The target surface covered here is mostly helical: a patch of nonpolar side chains bordered by lysines, histidines, a glutamate and short loops. It belongs to an XRE family transcriptional regulator from Pseudoalteromonas, and the sequence may represent just one domain of that protein.

Target sequence: MKSEDFRSFLNKYRLSKQQAMHIFGFKKTTYHKYTSPKYEEEMSNSVSIICECLDHMGKGKAKRYLELKLSTHRDKSVRKLLT

Starting binder, a helical miniprotein of 94 residues: SEEAEEILEEIEELRQDLHRAQMNYEMSMFVLNEMKDSSPEARRLKREARKVAREAKKDAKKVKKALKKMIKKAKKAGSYSKELQELEAELAAQ

The two are predicted to dock like this:
């Protein structure tokens, strides 16, 4: 899974930077490395497999799970997925 | 001191590594429990998710040990804050 594929995943679920960092446990630098078109970094195997599994489960189930993970964030604006 | 700052920076890096490992474990366990179908693709994904879960659990154990060591170093360097005391207690409870 390349950074282009990861960007597509984030766009599919409309995940912000703060949301993705919270869900995957990324630092800012890791998030930038995986989302910048400049680097074309390969995702870790764990991130790749988790993203494939979420896509296989279907968008509805994946969204519910992502919202559940976000519910632990302190910032209310981060807890909610768009749409 | 510079030594104390380096120790605290490494502790923060290890905290982030622990959080990432715990998230990988939780997400892999969730998908394992939620994928009910037995298609060839689902079976492959479950095998890979089990590997992710095992590696995440292993990584979390390693990082917890490293954190405990670094907290002891912070104590010796005179940088044993209330925040580190809370972290140490949290690690002991896990």
């Amino acid at each position: 899974m390349k950074s282009e594929d990861f960007r597509s995943f984030l766009n599919k679920y409309r995940l912000s930077k703060q949301q993705a960092m919270h869900i995957f446990g990324f630092k800012k630098t890791t998030y930038h490395k995986y989302t910048s078109p400049k680097y074309e970094e390969e995702m870790s195997n764990s991130v790749s497999i988790i993203c494939e599994c979420l896509d296989h489960m279907g968008k509805g189930k994946a969204k519910r799970y992502l919202e559940l993970k976000l519910s632990t964030h302190r910032d209310k604006s981060v807890r909610k997925l768009l749409t | 001191s510079e030594e104390a700052e380096e120790i605290l920076e490494e502790i923060e890096e290890l905290r982030q590594d622990l959080h990432r490992a715990q998230m990988n474990y939780e997400m892999s366990m969730f998908v394992l429990n939620e994928m009910k179908d037995s298609s060839p693709e689902a079976r492959r994904l479950k095998r890979e998710a089990r590997k992710v879960a095992r590696e995440a659990k292993k990584d979390a154990k390693k990082v917890k040990k490293a954190l405990k060591k670094m907290i002891k170093k912070a104590k010796k360097a005179g940088s044993y804050s209330k925040e580190l005391q809370e972290l140490e207690a949290e690690l002991a409870a896990q």

All structures and binding outcomes here are computed, and none is measured. Each variant makes replacements in the template, the best design so far, and is compared with it.

## Asp17Asn/Glu34Met

Q: What does Asp17Asn/Glu34Met do in the binder's first helix?

A: Predicted binding is weaker. Neither Asp17 nor Asn17 steadily touches the target. Met34 rests against the target's Met57 as Glu34 does, but an uncharged side chain cannot keep the salt bridge to its Lys61, a plausible source of the loss. The starting design remains the template.

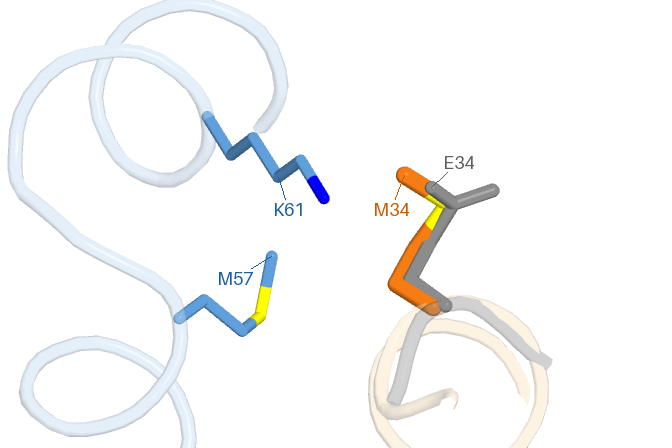
Glu34Met beside the target's Met57 and Lys61, with the old side chain gray, the new one orange and target residues blue. Only one of the repeated predictions is pictured each time, with dashes for its possible hydrogen bonds; the text goes by what most predictions agree on, which may be fewer bonds.

## Glu26Gln/Ala49Pro

Q: How does Glu26Gln/Ala49Pro fare?

A: Predicted affinity is much lower, and the model cannot place the binder reliably. In the template, Glu26 pairs with the target's Lys69, while Ala49 only grazes its Ile49 and Cys53. Glutamine removes a charge and proline tends to break helices, so either could be responsible.

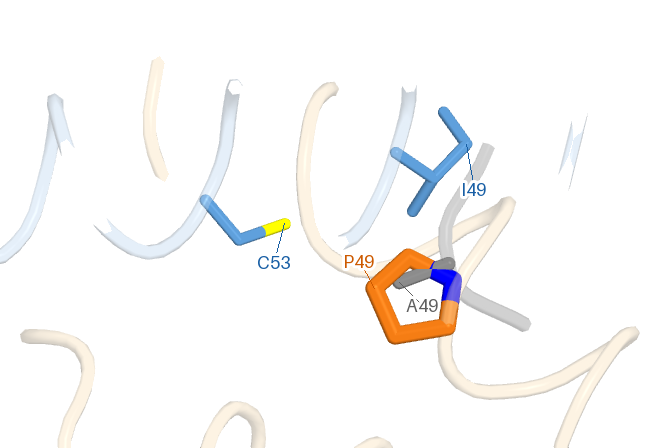
Ala49Pro near the target's Ile49 and Cys53.

## Glu48Tyr

Q: What follows from Glu48Tyr in the second helix?

A: Predicted binding is far weaker, with no dependable model of the complex. Glu48 lies against the target's Ile49. A rigid aromatic ring may fit poorly where a flexible side chain sits, though there are no new contacts to check this against.

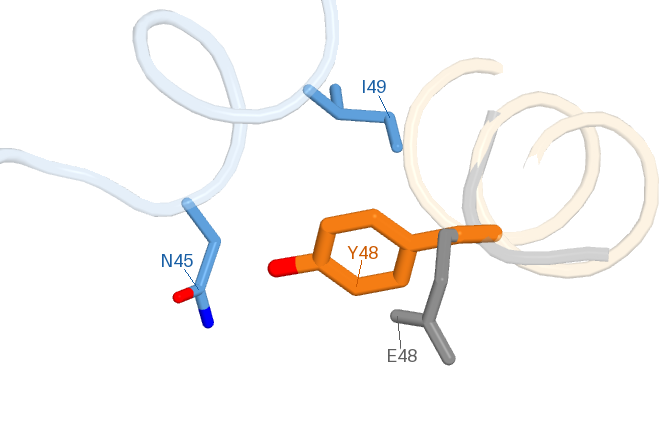
Glu48Tyr with the target's Asn45 and Ile49.

## Glu34Arg/Leu45Trp

Q: And Glu34Arg/Leu45Trp?

A: This variant has much lower predicted affinity and an uncertain binding position. Arginine puts a positive charge where Glu34 pairs with the target's Lys61. Tryptophan adds bulk where Leu45 nestles against the target's Glu52, Cys53 and His56. Repulsion and crowding are both possible causes.

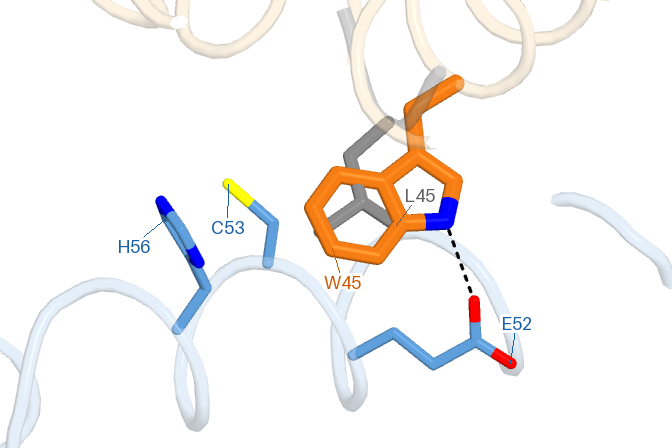
Leu45Trp beside the target's Glu52, Cys53 and His56.

## Arg20Asp/Phe30Ile

Q: What is the effect of Arg20Asp/Phe30Ile?

A: Predicted binding is much weaker. Arg20 rests on the target's Gly25, which the shorter aspartate hardly reaches. Phe30 spans the target's Met57 and Tyr65, but isoleucine keeps only Tyr65, and the binder's Glu34 loses its salt bridge too. The smaller side chains seem to leave this surface poorly covered.

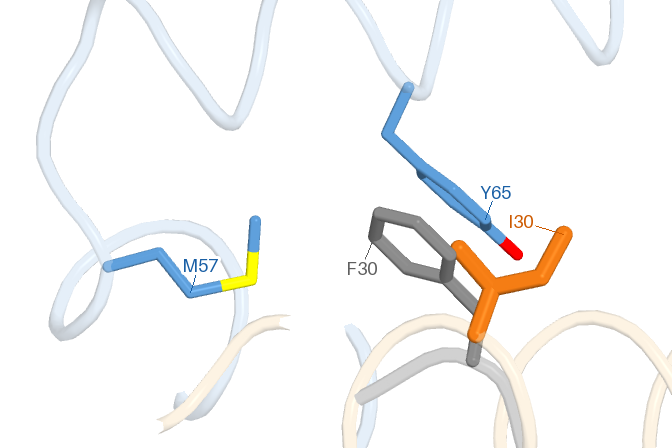
Phe30Ile with the target's Met57 and Tyr65.

## Glu41Gln/Ala42Arg

Q: What happens with Glu41Gln/Ala42Arg, early in the second helix?

A: Predicted affinity is lower. Both original residues lean on the target's His56. Gln41 adds a hydrogen bond to it, and Arg42 forms one to its backbone. However, the binder's Glu34 loses its salt bridge and Val31 leaves the target's Met57, so the new bonds may come at the expense of the surrounding fit.

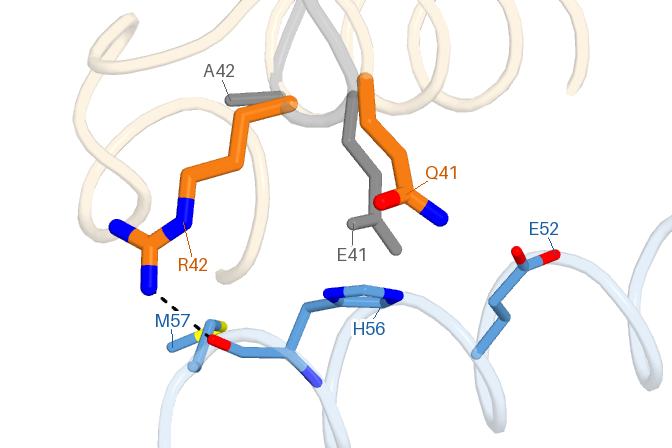
Glu41Gln/Ala42Arg near the target's Glu52, His56 and Met57.

## Val52Gln

Q: How does Val52Gln affect the design?

A: It makes predicted binding weaker. Val52 touches the target's Ser46 and Ile49, whereas glutamine keeps only Ser46. The binder's Met27 also slips off the target's Ile23 and Phe24. A polar amide is probably a poor partner for this largely nonpolar spot.

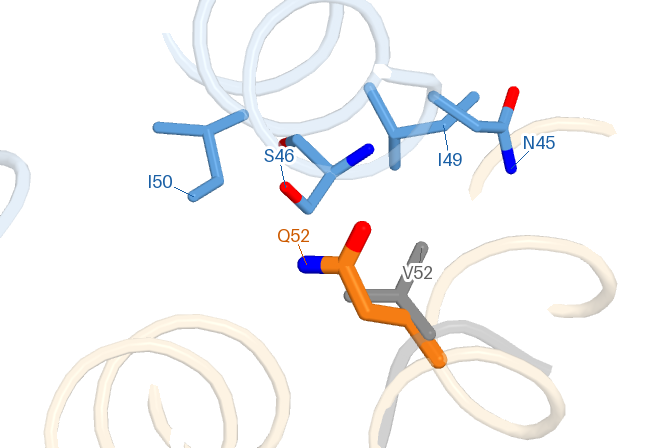
Val52Gln among the target's Asn45, Ser46, Ile49 and Ile50.

## Ser39His

Q: What about Ser39His, in the loop between the first two helices?

A: Predicted affinity is far lower. Ser39 merely brushes the target's His56, while histidine presses against it and hydrogen-bonds to both its side chain and backbone. The binder's Asp37 loses its own bond to His56, suggesting competition, although the contacts do not account for so large a drop.

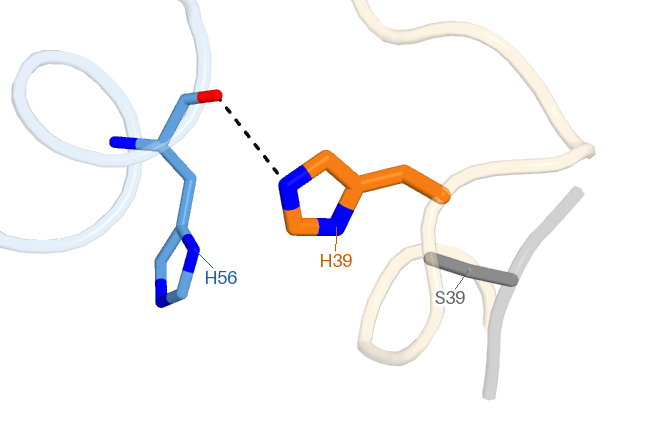
Ser39His next to the target's His56.

## Val52Met

Q: What does Val52Met do?

A: Predicted binding is about the same, so the template keeps valine. Methionine holds on to the target's Ser46 and trades Ile49 for Ile50. The binder's Met27 again leaves the target's Ile23 and Phe24, so that shift alone is unlikely to explain the glutamine result. Keeping a nonpolar contact at position 52 may matter more.

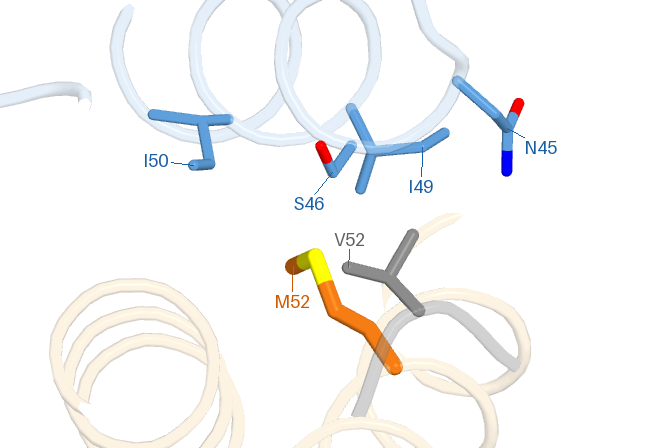
Val52Met with the target's Asn45, Ser46, Ile49 and Ile50.

## Glu26Asn/Met27Gln

Q: How do the neighboring replacements Glu26Asn/Met27Gln turn out?

A: The pair gives lower predicted affinity. Asn26 gives up the salt bridge to the target's Lys69. Met27 sits among the target's Ile23, Phe24, Ile50 and Tyr65; glutamine loses Phe24, reaches Lys69 and hydrogen-bonds to the Ile23 backbone. That bond may not repay the cost of burying an amide and losing a charge pair.

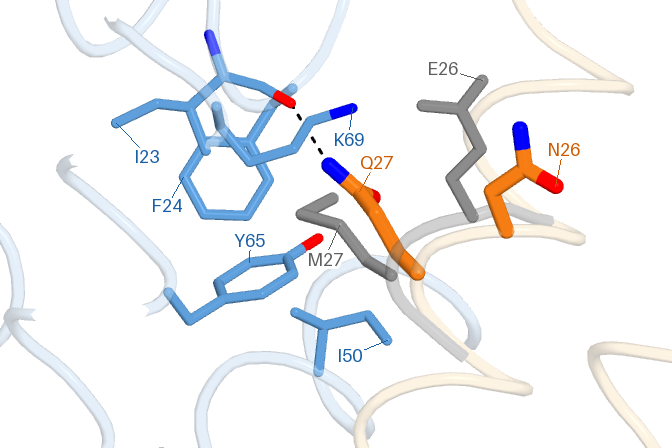
Glu26Asn/Met27Gln with the target's Ile23, Phe24, Ile50, Tyr65 and Lys69.

## Glu26Ala/Val52Ile

Q: What comes of Glu26Ala/Val52Ile?

A: Predicted binding is weaker. Isoleucine keeps valine's contacts with the target's Ser46 and Ile49, but Ala26 cannot pair with its Lys69. The bridge from the binder's Glu34 to the target's Lys61 also disappears. The missing salt bridges are the likelier cause, though neither replacement is tested alone.

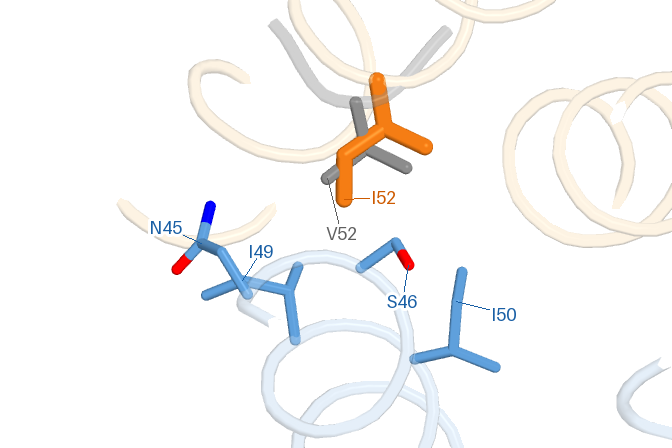
Val52Ile beside the target's Asn45, Ser46, Ile49 and Ile50.

## Met35Glu/Glu48Asp

Q: Where does Met35Glu/Glu48Asp leave the design?

A: Predicted affinity is much lower. Asp48 still touches the target's Ile49. In the loop, Glu35 exchanges methionine's packing against the target's Cys53 and His56 for a hydrogen bond to His56, while the binder's Glu34 and Asp37 lose their contacts. Another acid between these acidic residues may unsettle the loop.

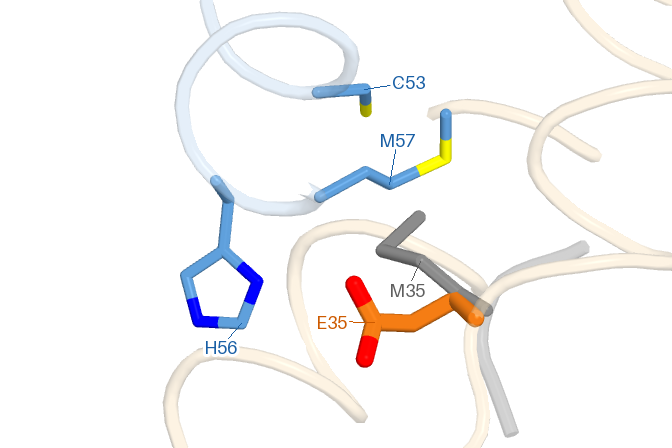
Met35Glu near the target's Cys53, His56 and Met57.

## Asp17Asn

Q: What does Asp17Asn do by itself?

A: Predicted binding is essentially unchanged, and the template stays. Neither side chain makes a lasting contact with the target. This points to Glu34Met as the costly part of the first variant.

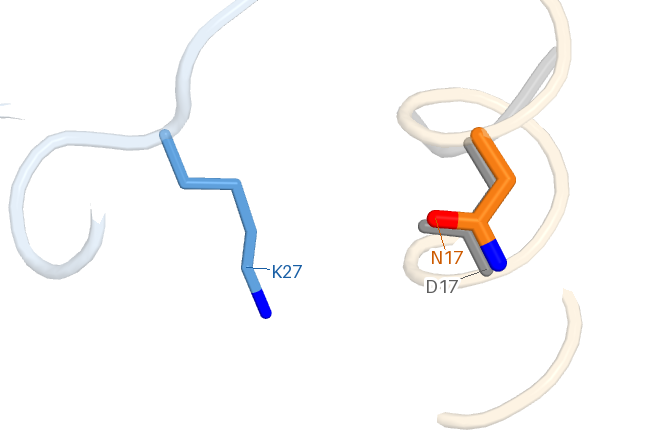
Asp17Asn and the target's Lys27.

## Glu26Asp/Glu41Thr

Q: How does Glu26Asp/Glu41Thr compare?

A: Predicted affinity holds about level, and the pair is not carried forward. Asp26 is shorter than glutamate but still forms the salt bridge to the target's Lys69, and Thr41 still rests on its His56. Position 26 appears to need the charge more than the length.

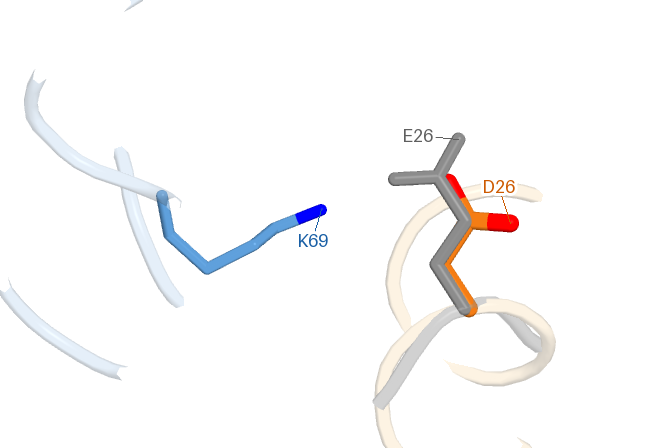
Glu26Asp beside the target's Lys69.

## Glu13Lys/Met35Phe

Q: What is the result of Glu13Lys/Met35Phe?

A: Predicted binding is weaker. Glu13 forms a salt bridge with the target's Lys27, whereas the like-charged Lys13 makes no steady contact. Phe35 keeps methionine's contacts with the target's Cys53 and His56 and adds Met57, which the binder's Val31 leaves. The charge reversal is a reasonable suspect, but the ring could contribute.

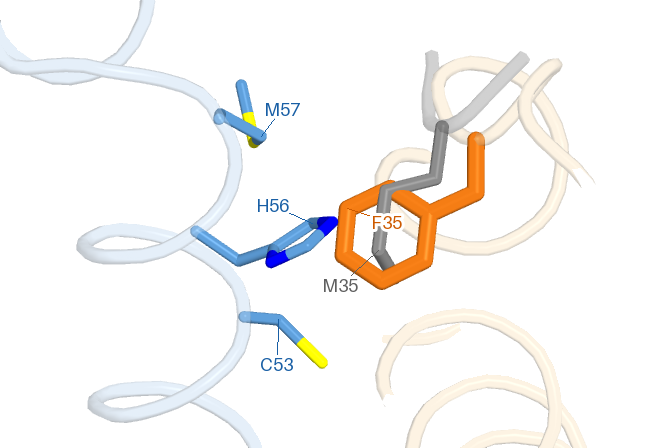
Met35Phe with the target's Cys53, His56 and Met57.

## Met23Leu/Glu48Tyr

Q: What happens with Met23Leu/Glu48Tyr?

A: Predicted affinity is far lower, and no trustworthy binding arrangement emerges. In the template, Met23 lies against the target's Lys69 and Glu48 against its Ile49. Glu48Tyr has the same outcome alone, so this says little about leucine at position 23.

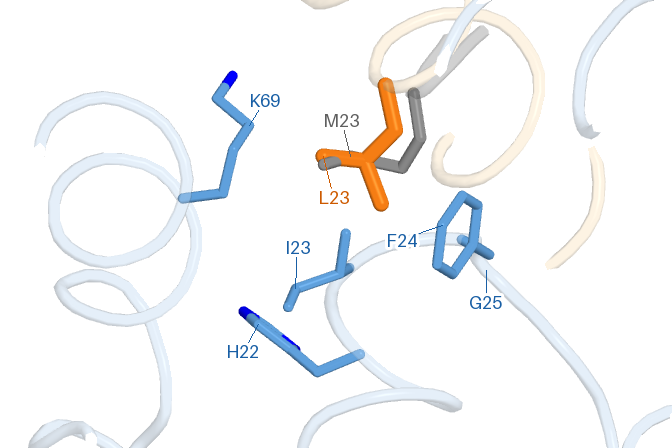
Met23Leu near the target's His22, Ile23, Phe24, Gly25 and Lys69.

## Met27Phe

Q: What does Met27Phe do in the first helix?

A: Predicted binding is stronger, and this variant becomes the template. Like methionine, phenylalanine touches the target's Ile50 and Tyr65, but it exchanges Ile23 and Phe24 for Cys53 and Leu54. The broad, rigid ring probably fills this hydrophobic hollow more fully. Nearby, the binder's Met35 gains the target's Met57, while Gln16, His19 and Val31 each give up some packing.

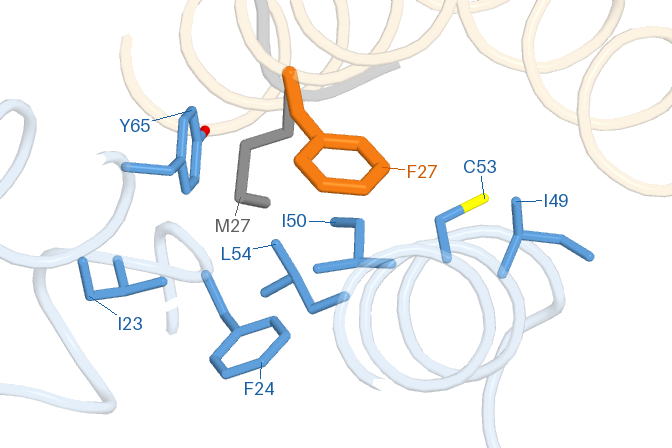
Met27Phe among the target's Ile23, Phe24, Ile49, Ile50, Cys53, Leu54 and Tyr65.

## Arg15Asn/Val31Gly

Q: How does Arg15Asn/Val31Gly fare on this template?

A: Predicted affinity is higher, and both replacements are carried forward. Arg15 has no steady contact, and Asn15 only skims the target's Val78. Gly31 gives up most of valine's contact with the target's Cys53.

The gains lie elsewhere: the binder's Glu12 meets the target's Val78, while His19 hydrogen-bonds to its His22 and Arg20 to its Gly25 backbone. Removing bulk may let the helix settle differently, even though glycine usually destabilizes helices. Neither replacement can be credited alone.

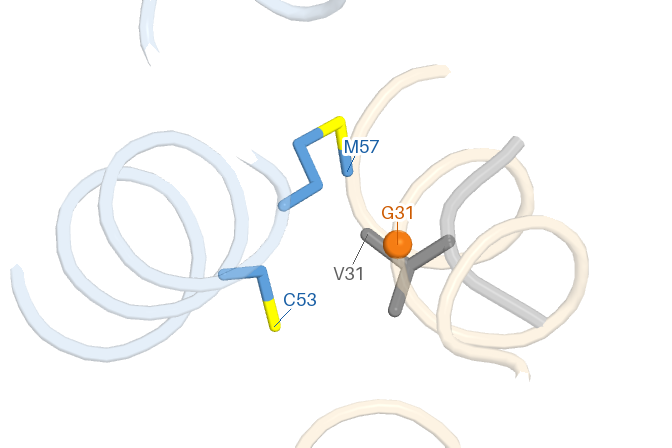
Val31Gly beside the target's Cys53 and Met57.

## Glu26Asp/Gly31Met

Q: What is the effect of Glu26Asp/Gly31Met?

A: Predicted binding is much weaker, and the template stays. Asp26 keeps the salt bridge to the target's Lys69 but loses a backbone hydrogen bond with its Tyr65. Met31 packs against the target's Cys53 and Met57, which glycine scarcely touches, yet the binder's His19, Asn24 and Phe27 lose packing with the target's His22, Ile50 and Ile23, respectively. Glu26Asp is tolerated in an earlier pair, so the likelier explanation is that methionine props the helix away.

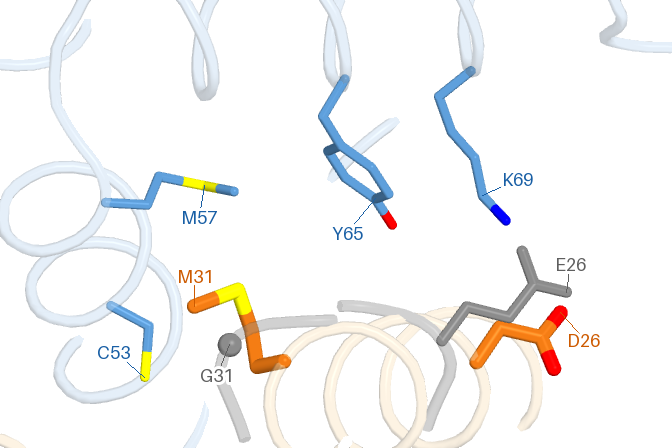
Glu26Asp/Gly31Met with the target's Cys53, Met57, Tyr65 and Lys69.

## The design and its target

The best design overall carries Arg15Asn/Met27Phe/Val31Gly. Its predicted binding is much stronger than that of the starting design, and its interface is modelled with confidence.

Final sequence: SEEAEEILEEIEELNQDLHRAQMNYEFSMFGLNEMKDSSPEARRLKREARKVAREAKKDAKKVKKALKKMIKKAKKAGSYSKELQELEAELAAQ

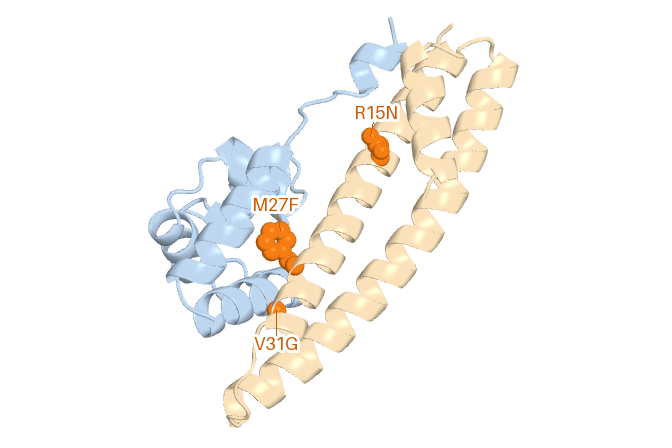
The final complex, with the target pale blue, the binder pale orange and side chains that differ from the start as orange spheres.

The predictions favor an aromatic center. The binder's Phe27 sits among the target's Ile23, Ile50, Leu54, Tyr65, Leu66 and Lys69, with Phe30 beside it covering Leu54, Met57, Lys61 and Tyr65. Next to these rings, position 31 seems best kept small. The binder's Met35 and Leu45 add nonpolar packing around the target's Cys53 and His56, and valine or methionine suits binder position 52.

Around the edge, the predictions favor acids at binder positions 13, 26 and 34, facing the target's Lys27, Lys69 and Lys61. The final model also has the binder's His19, Arg20 and Asp37 hydrogen-bonding to the target's His22, Gly25 and His56. Contacts from the binder's Leu8 and third helix to the target's C-terminal end appear as well, but no variant tests them.

The predictions argue against removing those acids, placing polar side chains at binder positions 27, 35 or 52, and introducing tyrosine at 48 or histidine at 39. Helix proline and tryptophan at 45 are also suspect, though each appears only in a pair. Above all, avoid adding contacts that displace existing ones: every variant that gives a new side chain a hydrogen bond to the target's His56 has weaker predicted binding.